# A nanobody against phenol hydroxylase P2, mutation by mutation

The target was the P2 protein of phenol hydroxylase, from Pseudomonadota.

Target sequence: MTSKVYLALQDNDTSRYIIEAIEQDNPEATIQYLPAMIRVESQGELIIRAETVSEKLGQDWDIQELQLNMITLGGNVDEDDDTFTLKWN

Its binding site ran from a helical stretch (Gln64, Glu65, Gln67, Leu68) through Met70 into strands and loops spanning Ile71 to Asp80, with Gln10, Phe84, Trp88 and Asn89 nearby.

Starting nanobody: QVQLVESGGALVQPGGSLRLSCAASGFTFSKEPMRWYRQAPGKEREWVATIASSGGKTAYEDSVKGRFTISRDDARNTVYLQMNSLKPEDTAVYYCAKFNLRATSPDGGFSWGQGTQVTVSS

Predicted structure:
Amino acid sequence: MTSKVYLALQDNDTSRYIIEAIEQDNPEATIQYLPAMIRVESQGELIIRAETVSEKLGQDWDIQELQLNMITLGGNVDEDDDTFTLKWN
Amino acid sequence: QVQLVESGGALVQPGGSLRLSCAASGFTFSKEPMRWYRQAPGKEREWVATIASSGGKTAYEDSVKGRFTISRDDARNTVYLQMNSLKPEDTAVYYCAKFNLRATSPDGGFSWGQGTQVTVSS
């Protein structure tokens, strides 16, 4: 059974652009807007790409900046210069 | 081995101030964002603040903005949380934390301290 991964972001303007990037790159992800946060769930895997976030923001965005928006997560993190990946492998 | 050790928790009156410290070791502290969380009795652990590894950028949970300040001293491998205008609802065990990049931890990629108790009571 593949477990869901999840990511919770503070609800602010930058996070909303990050969500747009997530929706583009993870079409099966579900997005919940909750009080003061945005919760993303995905079956098996969630990928965030710096290139896609930069496109939505209209400026260069470093993958390490994601941590400023992050509240919590569930999954194993595999981060490189360009991507942040959550999965339970 | 990552170690995070919080200290500075105390009993204070409403409106008071308190500064928490978190001593870190076992990783390159200056290259890692650091975070504070808190857990009130009977509630889930909640995020409080984050400080970036460079540039000094910070982020705060809405209910603590303007009252709490996260800071770091890379020479001492220490992260701080200055808490002003304390309220009874700030009563919790406070934890510092960091993500473990490329982690396979059961805790979902976090390293946690053991926590320090803050009690705000009249």
């Amino acid at each position: 059974m593949t477990s869901k991964v999840y990511l919770a972001l503070q609800d602010n303007d930058t996070s909303r652009y990050i969500i747009e990037a997530i929706e583009q790159d993870n079409p099966e992800a579900t997005i919940q807007y909750l009080p003061a946060m945005i919760r993303v769930e995905s079956q098996g895997e969630l990928i965030i790409r710096a290139e896609t976030v930069s496109e939505k923001l209209g400026q260069d965005w470093d993958i390490q900046e994601l941590q400023l928006n992050m509240i919590t997560l569930g999954g194993n993190v595999d981060e490189d210069d360009d991507t942040f990946t959550l999965k339970w492998n | 081995q990552v170690q995070l050790v919080e200290s500075g928790g105390a009993l204070v009156q409403p409106g008071g101030s308190l500064r928490l410290s978190c001593a870190a070791s076992g990783f390159t502290f200056s290259k890692e964002p650091m975070r504070w969380y808190r857990q009130a009795p009977g509630k889930e652990r909640e995020w409080v603040a984050t400080i970036a590894s460079s540039g000094g950028k910070t982020a705060y949970e809405d209910s603590v903005k303007g009252r709490f300040t996260i800071s770091r001293d890379d020479a001492r491998n220490t992260v701080y949380l200055q808490m002003n205008s304390l309220k009874p609802e700030d009563t919790a065990v406070y934890y510092c934390a960091k993500f473990n990049l490329r982690a396979t931890s059961p805790d979902g990629g976090f390293s946690w301290g053991q926590g320090t108790q803050v009690t705000v009571s009249s």

Residues are numbered sequentially along each chain, not by an antibody scheme. All structures and binding outcomes here were predicted by computer, and none was measured in an assay.

In the starting binder's CDR1 loop, Pro33 rested on target Gln67, and Arg35 hydrogen-bonded to the backbone of target Gln67 and Met70. CDR2 lay against target Leu68, the framework met target Gln10 and Ile71, and CDR3 reached across target Met70, Leu73, Val77 and Glu79. Each trial mutated the parent sequence, meaning the best binder so far, and was compared with it.

## Trial 1: Gly108Trp

The Gly108Trp variant was predicted to bind far worse and was dropped. This CDR3 glycine had only grazed target Leu73, Gly75 and Trp88, and with tryptophan the binder could not be placed reliably. The large ring may have lacked room, or the loop may have needed a backbone shape that glycine adopts easily.

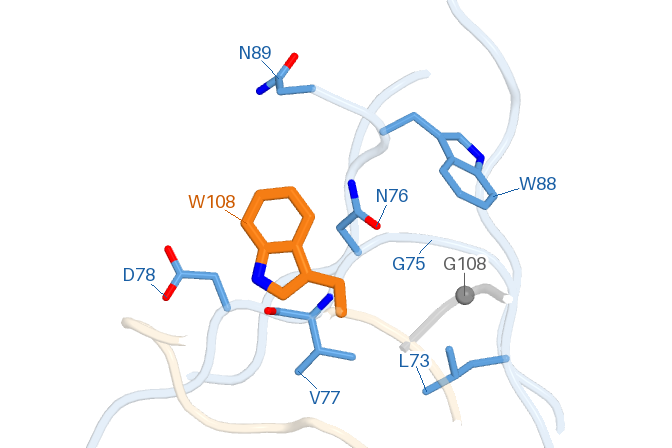
Gly108Trp near target Leu73, Gly75 and Trp88, with the old residue in gray, the new in orange and the target's in blue. Throughout, dashed lines are the polar contacts of just the one model drawn; the text goes by what most predictions agree on, which may be fewer bonds.

## Trial 2: Arg35Gln

Arg35Gln was predicted to diminish binding sharply, so arginine stayed. In CDR1, it had packed against target Met70 and hydrogen-bonded to the backbone of target Gln67 and Met70. The variant gave no dependable complex. Glutamine can also donate hydrogen bonds, but it is shorter and uncharged, and perhaps could not reach the same carbonyls.

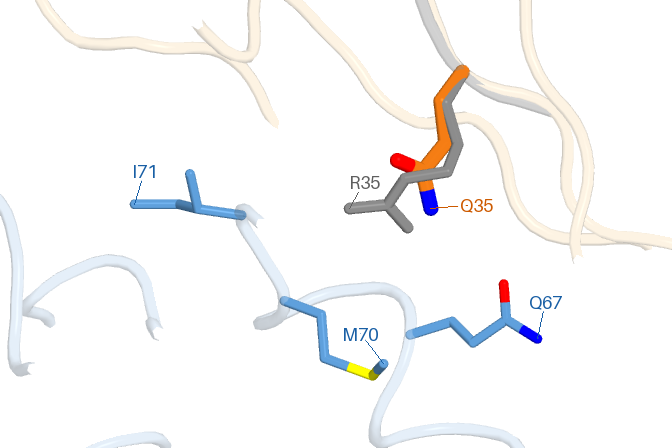
Arg35Gln beside target Gln67, Met70 and Ile71.

## Trial 3: Pro33Phe

The predicted effect of Pro33Phe was strongly positive, and the variant became the parent sequence. Proline in CDR1 had rested on target Gln67 alone, whereas phenylalanine spread across target Gln64, Gln67 and Leu68. Wider coverage of the helix was one possible reason. Replacing proline also frees the backbone from its ring, however, and this trial could not separate those effects.

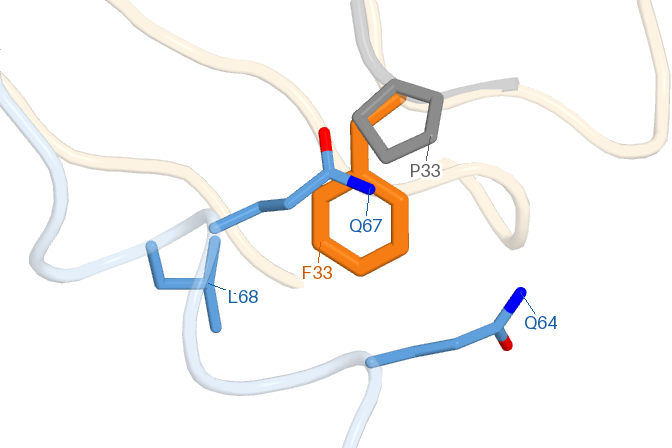
Pro33Phe beside target Gln64, Gln67 and Leu68.

## Trial 4: Lys31Asn + Lys57Trp

With Lys31Asn + Lys57Trp, the nanobody was predicted to bind much worse, and neither mutation was kept. Lys31 in CDR1 had only brushed target Gln64, while Lys57 in CDR2 had formed a salt bridge with target Glu65 and leaned on target Leu68. The variant's position on the target was uncertain. A bulky ring at the more engaged position was a plausible cause, but neither mutation was tested alone.

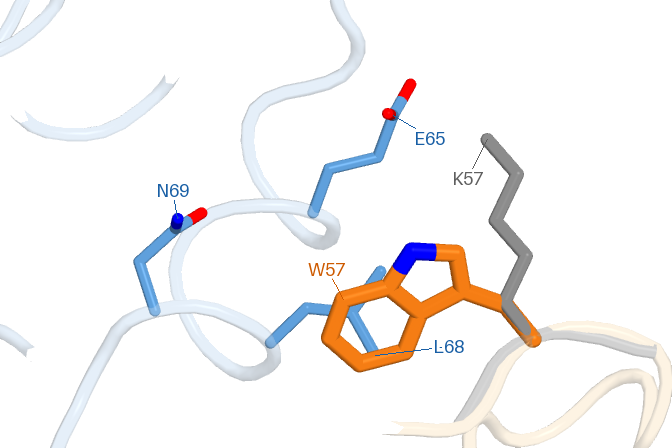
Lys57Trp near target Glu65, Leu68 and Asn69.

## Trial 5: Arg35Tyr + Phe99Ser

Arg35Tyr + Phe99Ser had a large negative predicted effect and was discarded. Binder Arg35 had held the target backbone, and Phe99 in CDR3 had covered target Gln67, Met70, Leu73, Val77 and Phe84. No trustworthy arrangement emerged for the variant. Tyrosine cannot reproduce arginine's fan of hydrogen-bond donors, and serine offers little to a mostly hydrophobic patch, so either change could have been responsible.

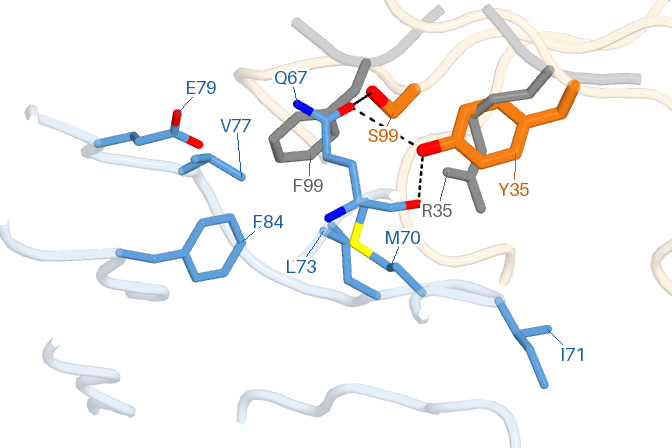
Arg35Tyr + Phe99Ser with target Gln67, Met70, Leu73, Val77 and Phe84.

## Trial 6: Arg35Gly

Arg35Gly was predicted to diminish binding greatly, leaving the parent sequence in place. Glycine has no side chain to reach the backbone of target Gln67 and Met70, and the complex could no longer be modelled with confidence. Since glycine adds no bulk, the result pointed to the loss of arginine's interactions, perhaps compounded by a looser binder backbone.

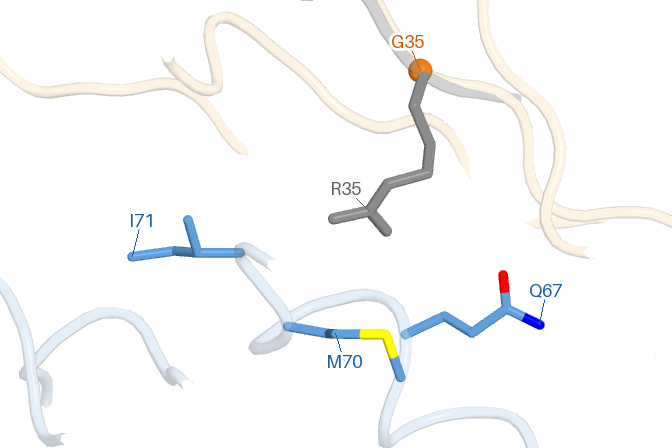
Arg35Gly beside target Gln67, Met70 and Ile71.

## Trial 7: Thr58Phe

Thr58Phe left predicted binding about the same and was not adopted. Threonine and phenylalanine alike made only glancing contact with target Leu68 from this CDR2 position. A larger hydrophobic side chain generally helps only if it becomes buried, and this one apparently found little to cover.

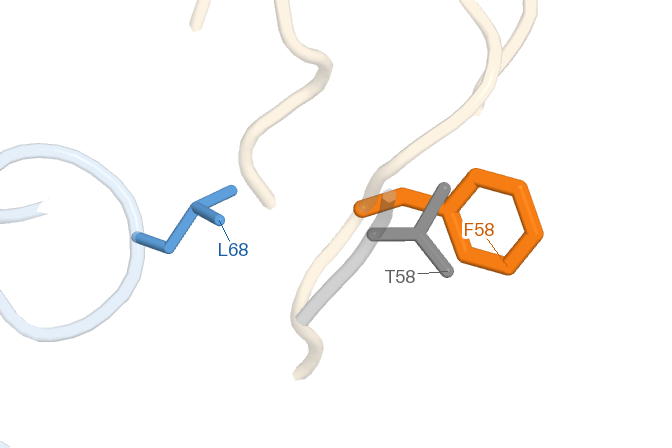
Thr58Phe near target Leu68.

## Trial 8: Arg35Met

The nanobody carrying Arg35Met was predicted to bind worse, and arginine was retained. Methionine lay against target Gln67 but lacked arginine's hydrogen bonds to the target backbone. The bond between the backbone of binder Tyr60 and target Gln10 also disappeared. The setback was milder than with glutamine or glycine, suggesting that a long nonpolar chain replaced some of arginine's packing, though not its polar tip.

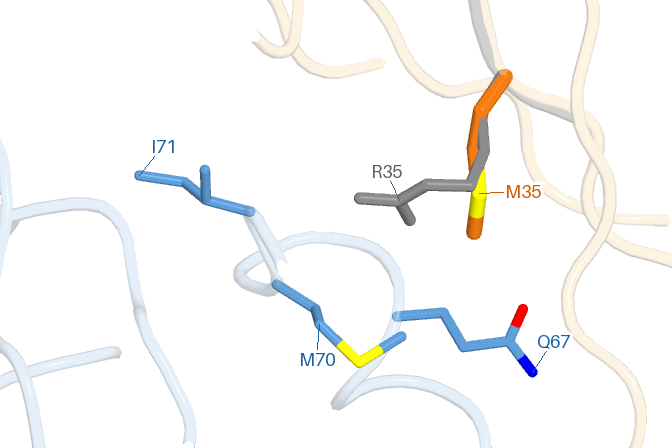
Arg35Met beside target Gln67, Met70 and Ile71.

## Trial 9: Thr50His + Ser105Val

For Thr50His + Ser105Val, the predicted effect was negative, and the pair was set aside. Contacts at the mutated positions were faint before and after: CDR2 residue 50 skimmed target Gln67 and Leu68, plus Gln10 and Met70 as histidine, and CDR3 residue 105 skimmed target Asn76.

Elsewhere, binder Arg35 gained a hydrogen bond to target Gln67, and binder Gly109 a backbone bond with target Gly75. Meanwhile, binder Phe33, Lys57 and Tyr60 lost their respective interactions with target Gln64, Glu65 and Gln10. The interface seemed to have shifted unfavorably, though neither mutation could be singled out.

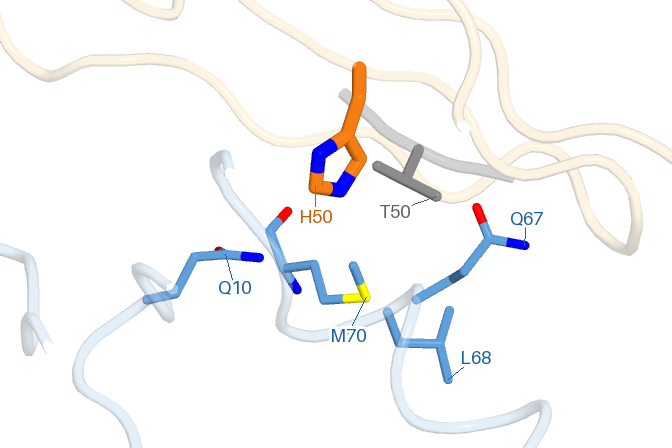
Thr50His near target Gln10, Gln67, Leu68 and Met70.

## Trial 10: Phe33Ser

The Phe33Ser variant was predicted to bind about as well as the parent sequence, which kept phenylalanine. Serine maintained contact with target Gln67 but gave up the packing on target Gln64 and Leu68. Because that cost so little, the gain in trial 3 probably owed more to removing proline than to adding an aromatic ring.

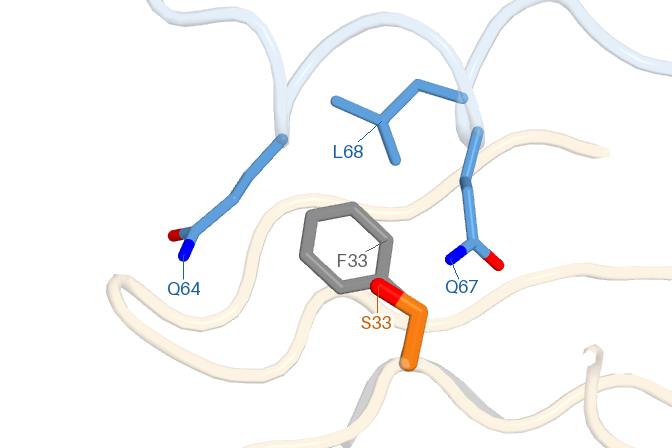
Phe33Ser beside target Gln64, Gln67 and Leu68.

## Trial 11: Lys31Ser

Lys31Ser made no appreciable difference to predicted binding and was not carried forward. Either residue sat at the fringe of the interface, just grazing target Gln64. Lysine therefore seemed dispensable at this CDR1 position, which cast more suspicion on Lys57Trp in trial 4 without clearing Lys31Asn.

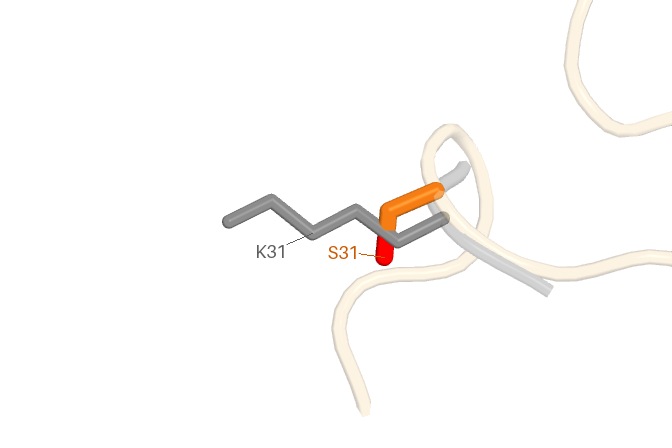
Lys31Ser, with no target residue near enough to be drawn.

## Trial 12: Gly109Asp

The predicted effect of Gly109Asp was neutral, so glycine remained. This CDR3 residue had lightly touched target Gly75, and aspartate instead settled against target Leu73. A carboxylate is a poor partner for a hydrophobic side chain, which may explain why the added contact brought no benefit.

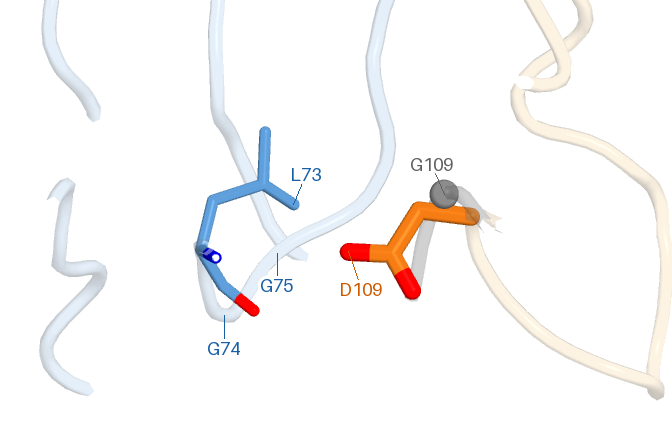
Gly109Asp near target Leu73, Gly74 and Gly75.

## Trial 13: Leu101Lys + Ala103Asn

Leu101Lys + Ala103Asn was predicted to boost binding greatly, and both CDR3 mutations entered the parent sequence. Leucine had packed against target Glu79. Lysine kept that contact, reached target Gln64 and added a backbone-to-backbone hydrogen bond with Glu79. Alanine had by now been only loosely touching target Asn76 and Val77. Asparagine packed against them and bonded to the Val77 backbone through its own backbone and side chain.

Binder Pro106 also gained contact with target Trp88, and binder Phe110 with target Met70. CDR3 appeared to pair more closely with the target strand, with a positive charge suited to its acidic residues. The credit belonged to the mutations jointly.

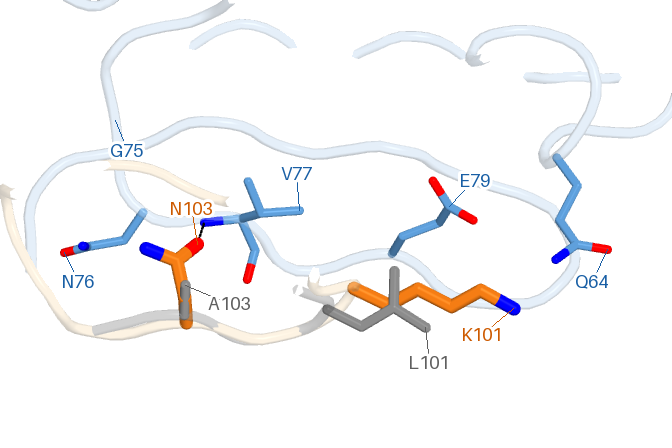
Leu101Lys + Ala103Asn with target Gln64, Asn76, Val77 and Glu79.

## Trial 14: Phe110Ser

Phe110Ser was predicted to diminish binding and was rejected. The CDR3 phenylalanine had lain on target Met70 and Thr72, whereas serine made no lasting contact. The side chain of binder Asn103 also lost its bond to the backbone of target Val77. The ring probably buried nonpolar surface and may have steadied the loop.

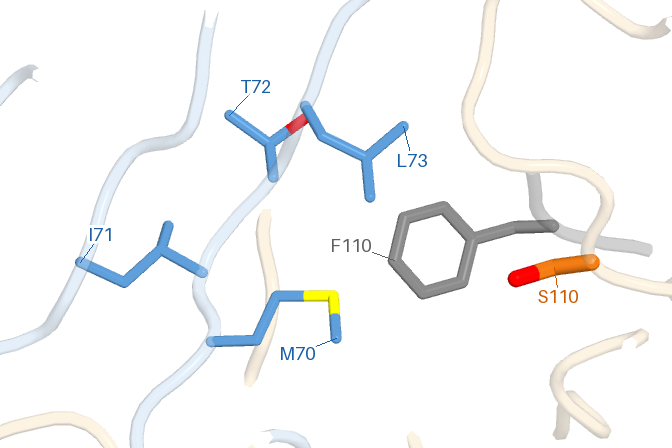
Phe110Ser near target Met70, Thr72 and Leu73.

## Trial 15: Pro106Leu + Phe110Ile

With Pro106Leu + Phe110Ile, predicted binding was essentially unchanged, and the parent sequence stood. In CDR3, proline's packing on target Trp88 gave way to leucine's slight touch on target Asn89. Isoleucine rested on target Leu73, where phenylalanine had met target Met70 and Thr72.

Binder Phe99 traded target Phe84 for Thr72, and binder Arg102 gained a backbone bond with target Val77. Binder Arg35 stopped packing on target Met70, and binder Asp62 lost a hydrogen bond to target Gln10. Set beside the serine result, this suggested that another hydrophobic residue could serve at binder position 110, although Pro106Leu might have masked a cost.

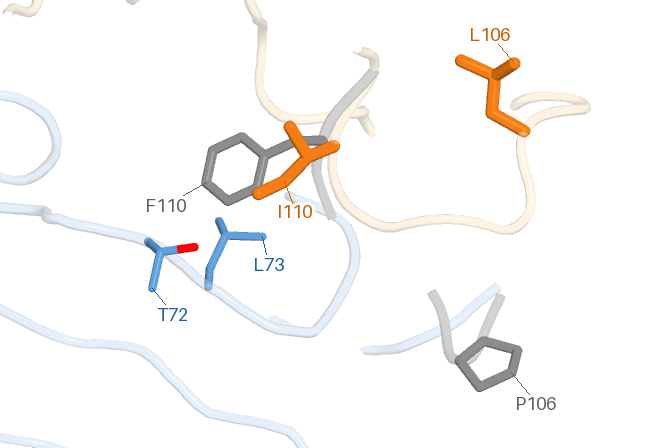
Pro106Leu + Phe110Ile with target Thr72 and Leu73.

## Trial 16: Lys57Asn

Lys57Asn was predicted neither to boost nor to diminish binding noticeably, and lysine was kept. Asparagine preserved the CDR2 contact with target Leu68 but lost the salt bridge to target Glu65. That bridge apparently contributed little, as is common when water competes for charged groups at a protein surface.

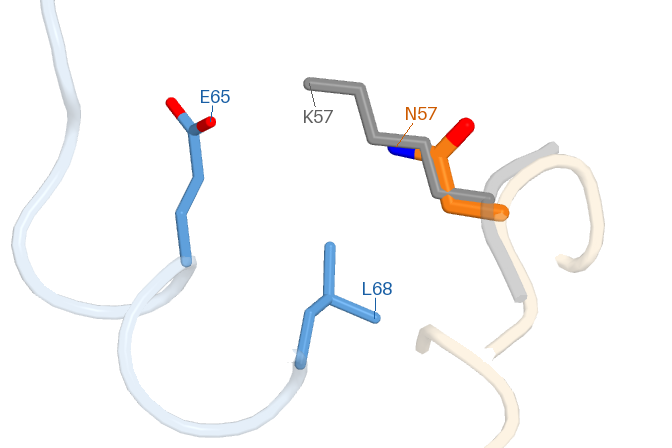
Lys57Asn near target Glu65 and Leu68.

## Trial 17: Phe33Gly

The Phe33Gly variant was predicted to bind far worse and went no further. Phenylalanine had spanned target Gln64, Gln67 and Leu68, while glycine yielded no reliable binding geometry. Losing the ring seemed an insufficient explanation, since serine had been tolerated in an earlier parent sequence. Glycine may have made CDR1 too flexible, or removed the contact with target Gln67 that even serine supplied.

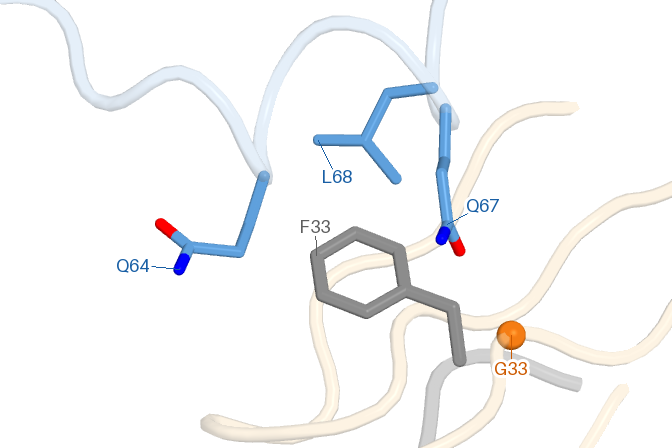
Phe33Gly beside target Gln64, Gln67 and Leu68.

## Trial 18: Phe99Leu

With Phe99Leu, the nanobody was predicted to bind better, and it became the parent sequence. Leucine in CDR3 kept the packing on target Gln67 and Met70 but relinquished target Leu73, Val77 and Phe84. Binder Arg35 gained a hydrogen bond to the backbone of target Ile71, and binder Lys101 a salt bridge with target Glu79. The side chain of binder Asn103 left target Val77 to bond with target Asn76, while binder Pro106 came off target Trp88. The smaller hydrophobic residue may have let its neighbors settle into better polar interactions.

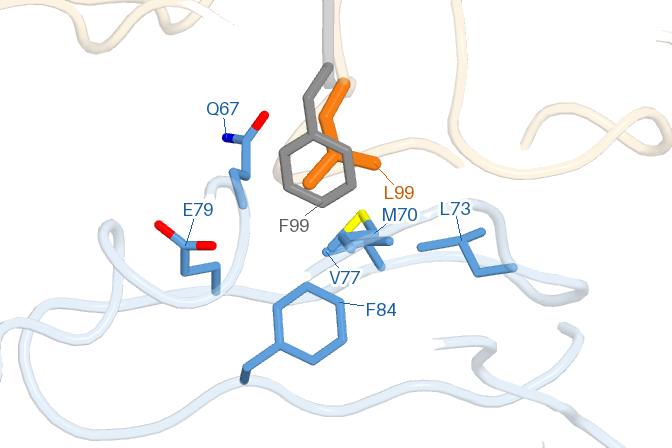
Phe99Leu with target Gln67, Met70, Leu73, Val77 and Phe84.

## The resulting design

The best design carried Pro33Phe + Phe99Leu + Leu101Lys + Ala103Asn. It was predicted to bind far better than the starting nanobody, and its interface was modelled with confidence.

Final sequence: QVQLVESGGALVQPGGSLRLSCAASGFTFSKEFMRWYRQAPGKEREWVATIASSGGKTAYEDSVKGRFTISRDDARNTVYLQMNSLKPEDTAVYYCAKLNKRNTSPDGGFSWGQGTQVTVSS

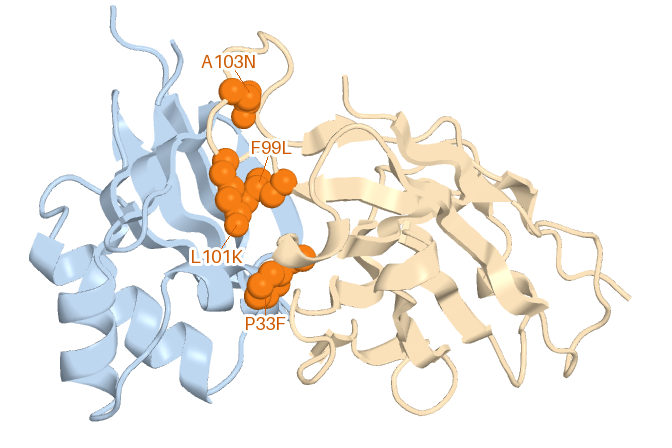
The whole final complex, with the target in pale blue, the binder in pale orange and the side chains that differ from the start as orange spheres.

## What this target wants from a binder

The predictions favored a binder that hydrogen-bonded to the target's backbone. Binder Arg35 did so at target Gln67, Met70 and Ile71, and every variant lacking it fared worse. In CDR3, Lys101, Asn103 and Gly109 paired their backbones with target Glu79, Val77 and Gly75. The lysine and asparagine, favored as a pair, also offered a positive charge to target Glu79 and an amide to target Asn76.

Hydrophobic side chains were favored near target Met70: leucine over phenylalanine at binder position 99, and phenylalanine or possibly isoleucine at 110. Against the target helix, binder position 33 accepted phenylalanine or serine. Framework residues Tyr37, Trp47, Tyr60 and Asp62 met target Ile71 or Gln10, but their importance went untested.

The predictions argued against replacing binder Arg35, and against proline or glycine at 33, tryptophan at 108 and serine at 110. The pairs Lys31Asn + Lys57Trp and Thr50His + Ser105Val were also disfavored, while the single mutations at binder positions 31, 57, 58 and 109 changed little. Overall, the predictions seemed to reward loop fit and backbone hydrogen bonding more than added side-chain bulk.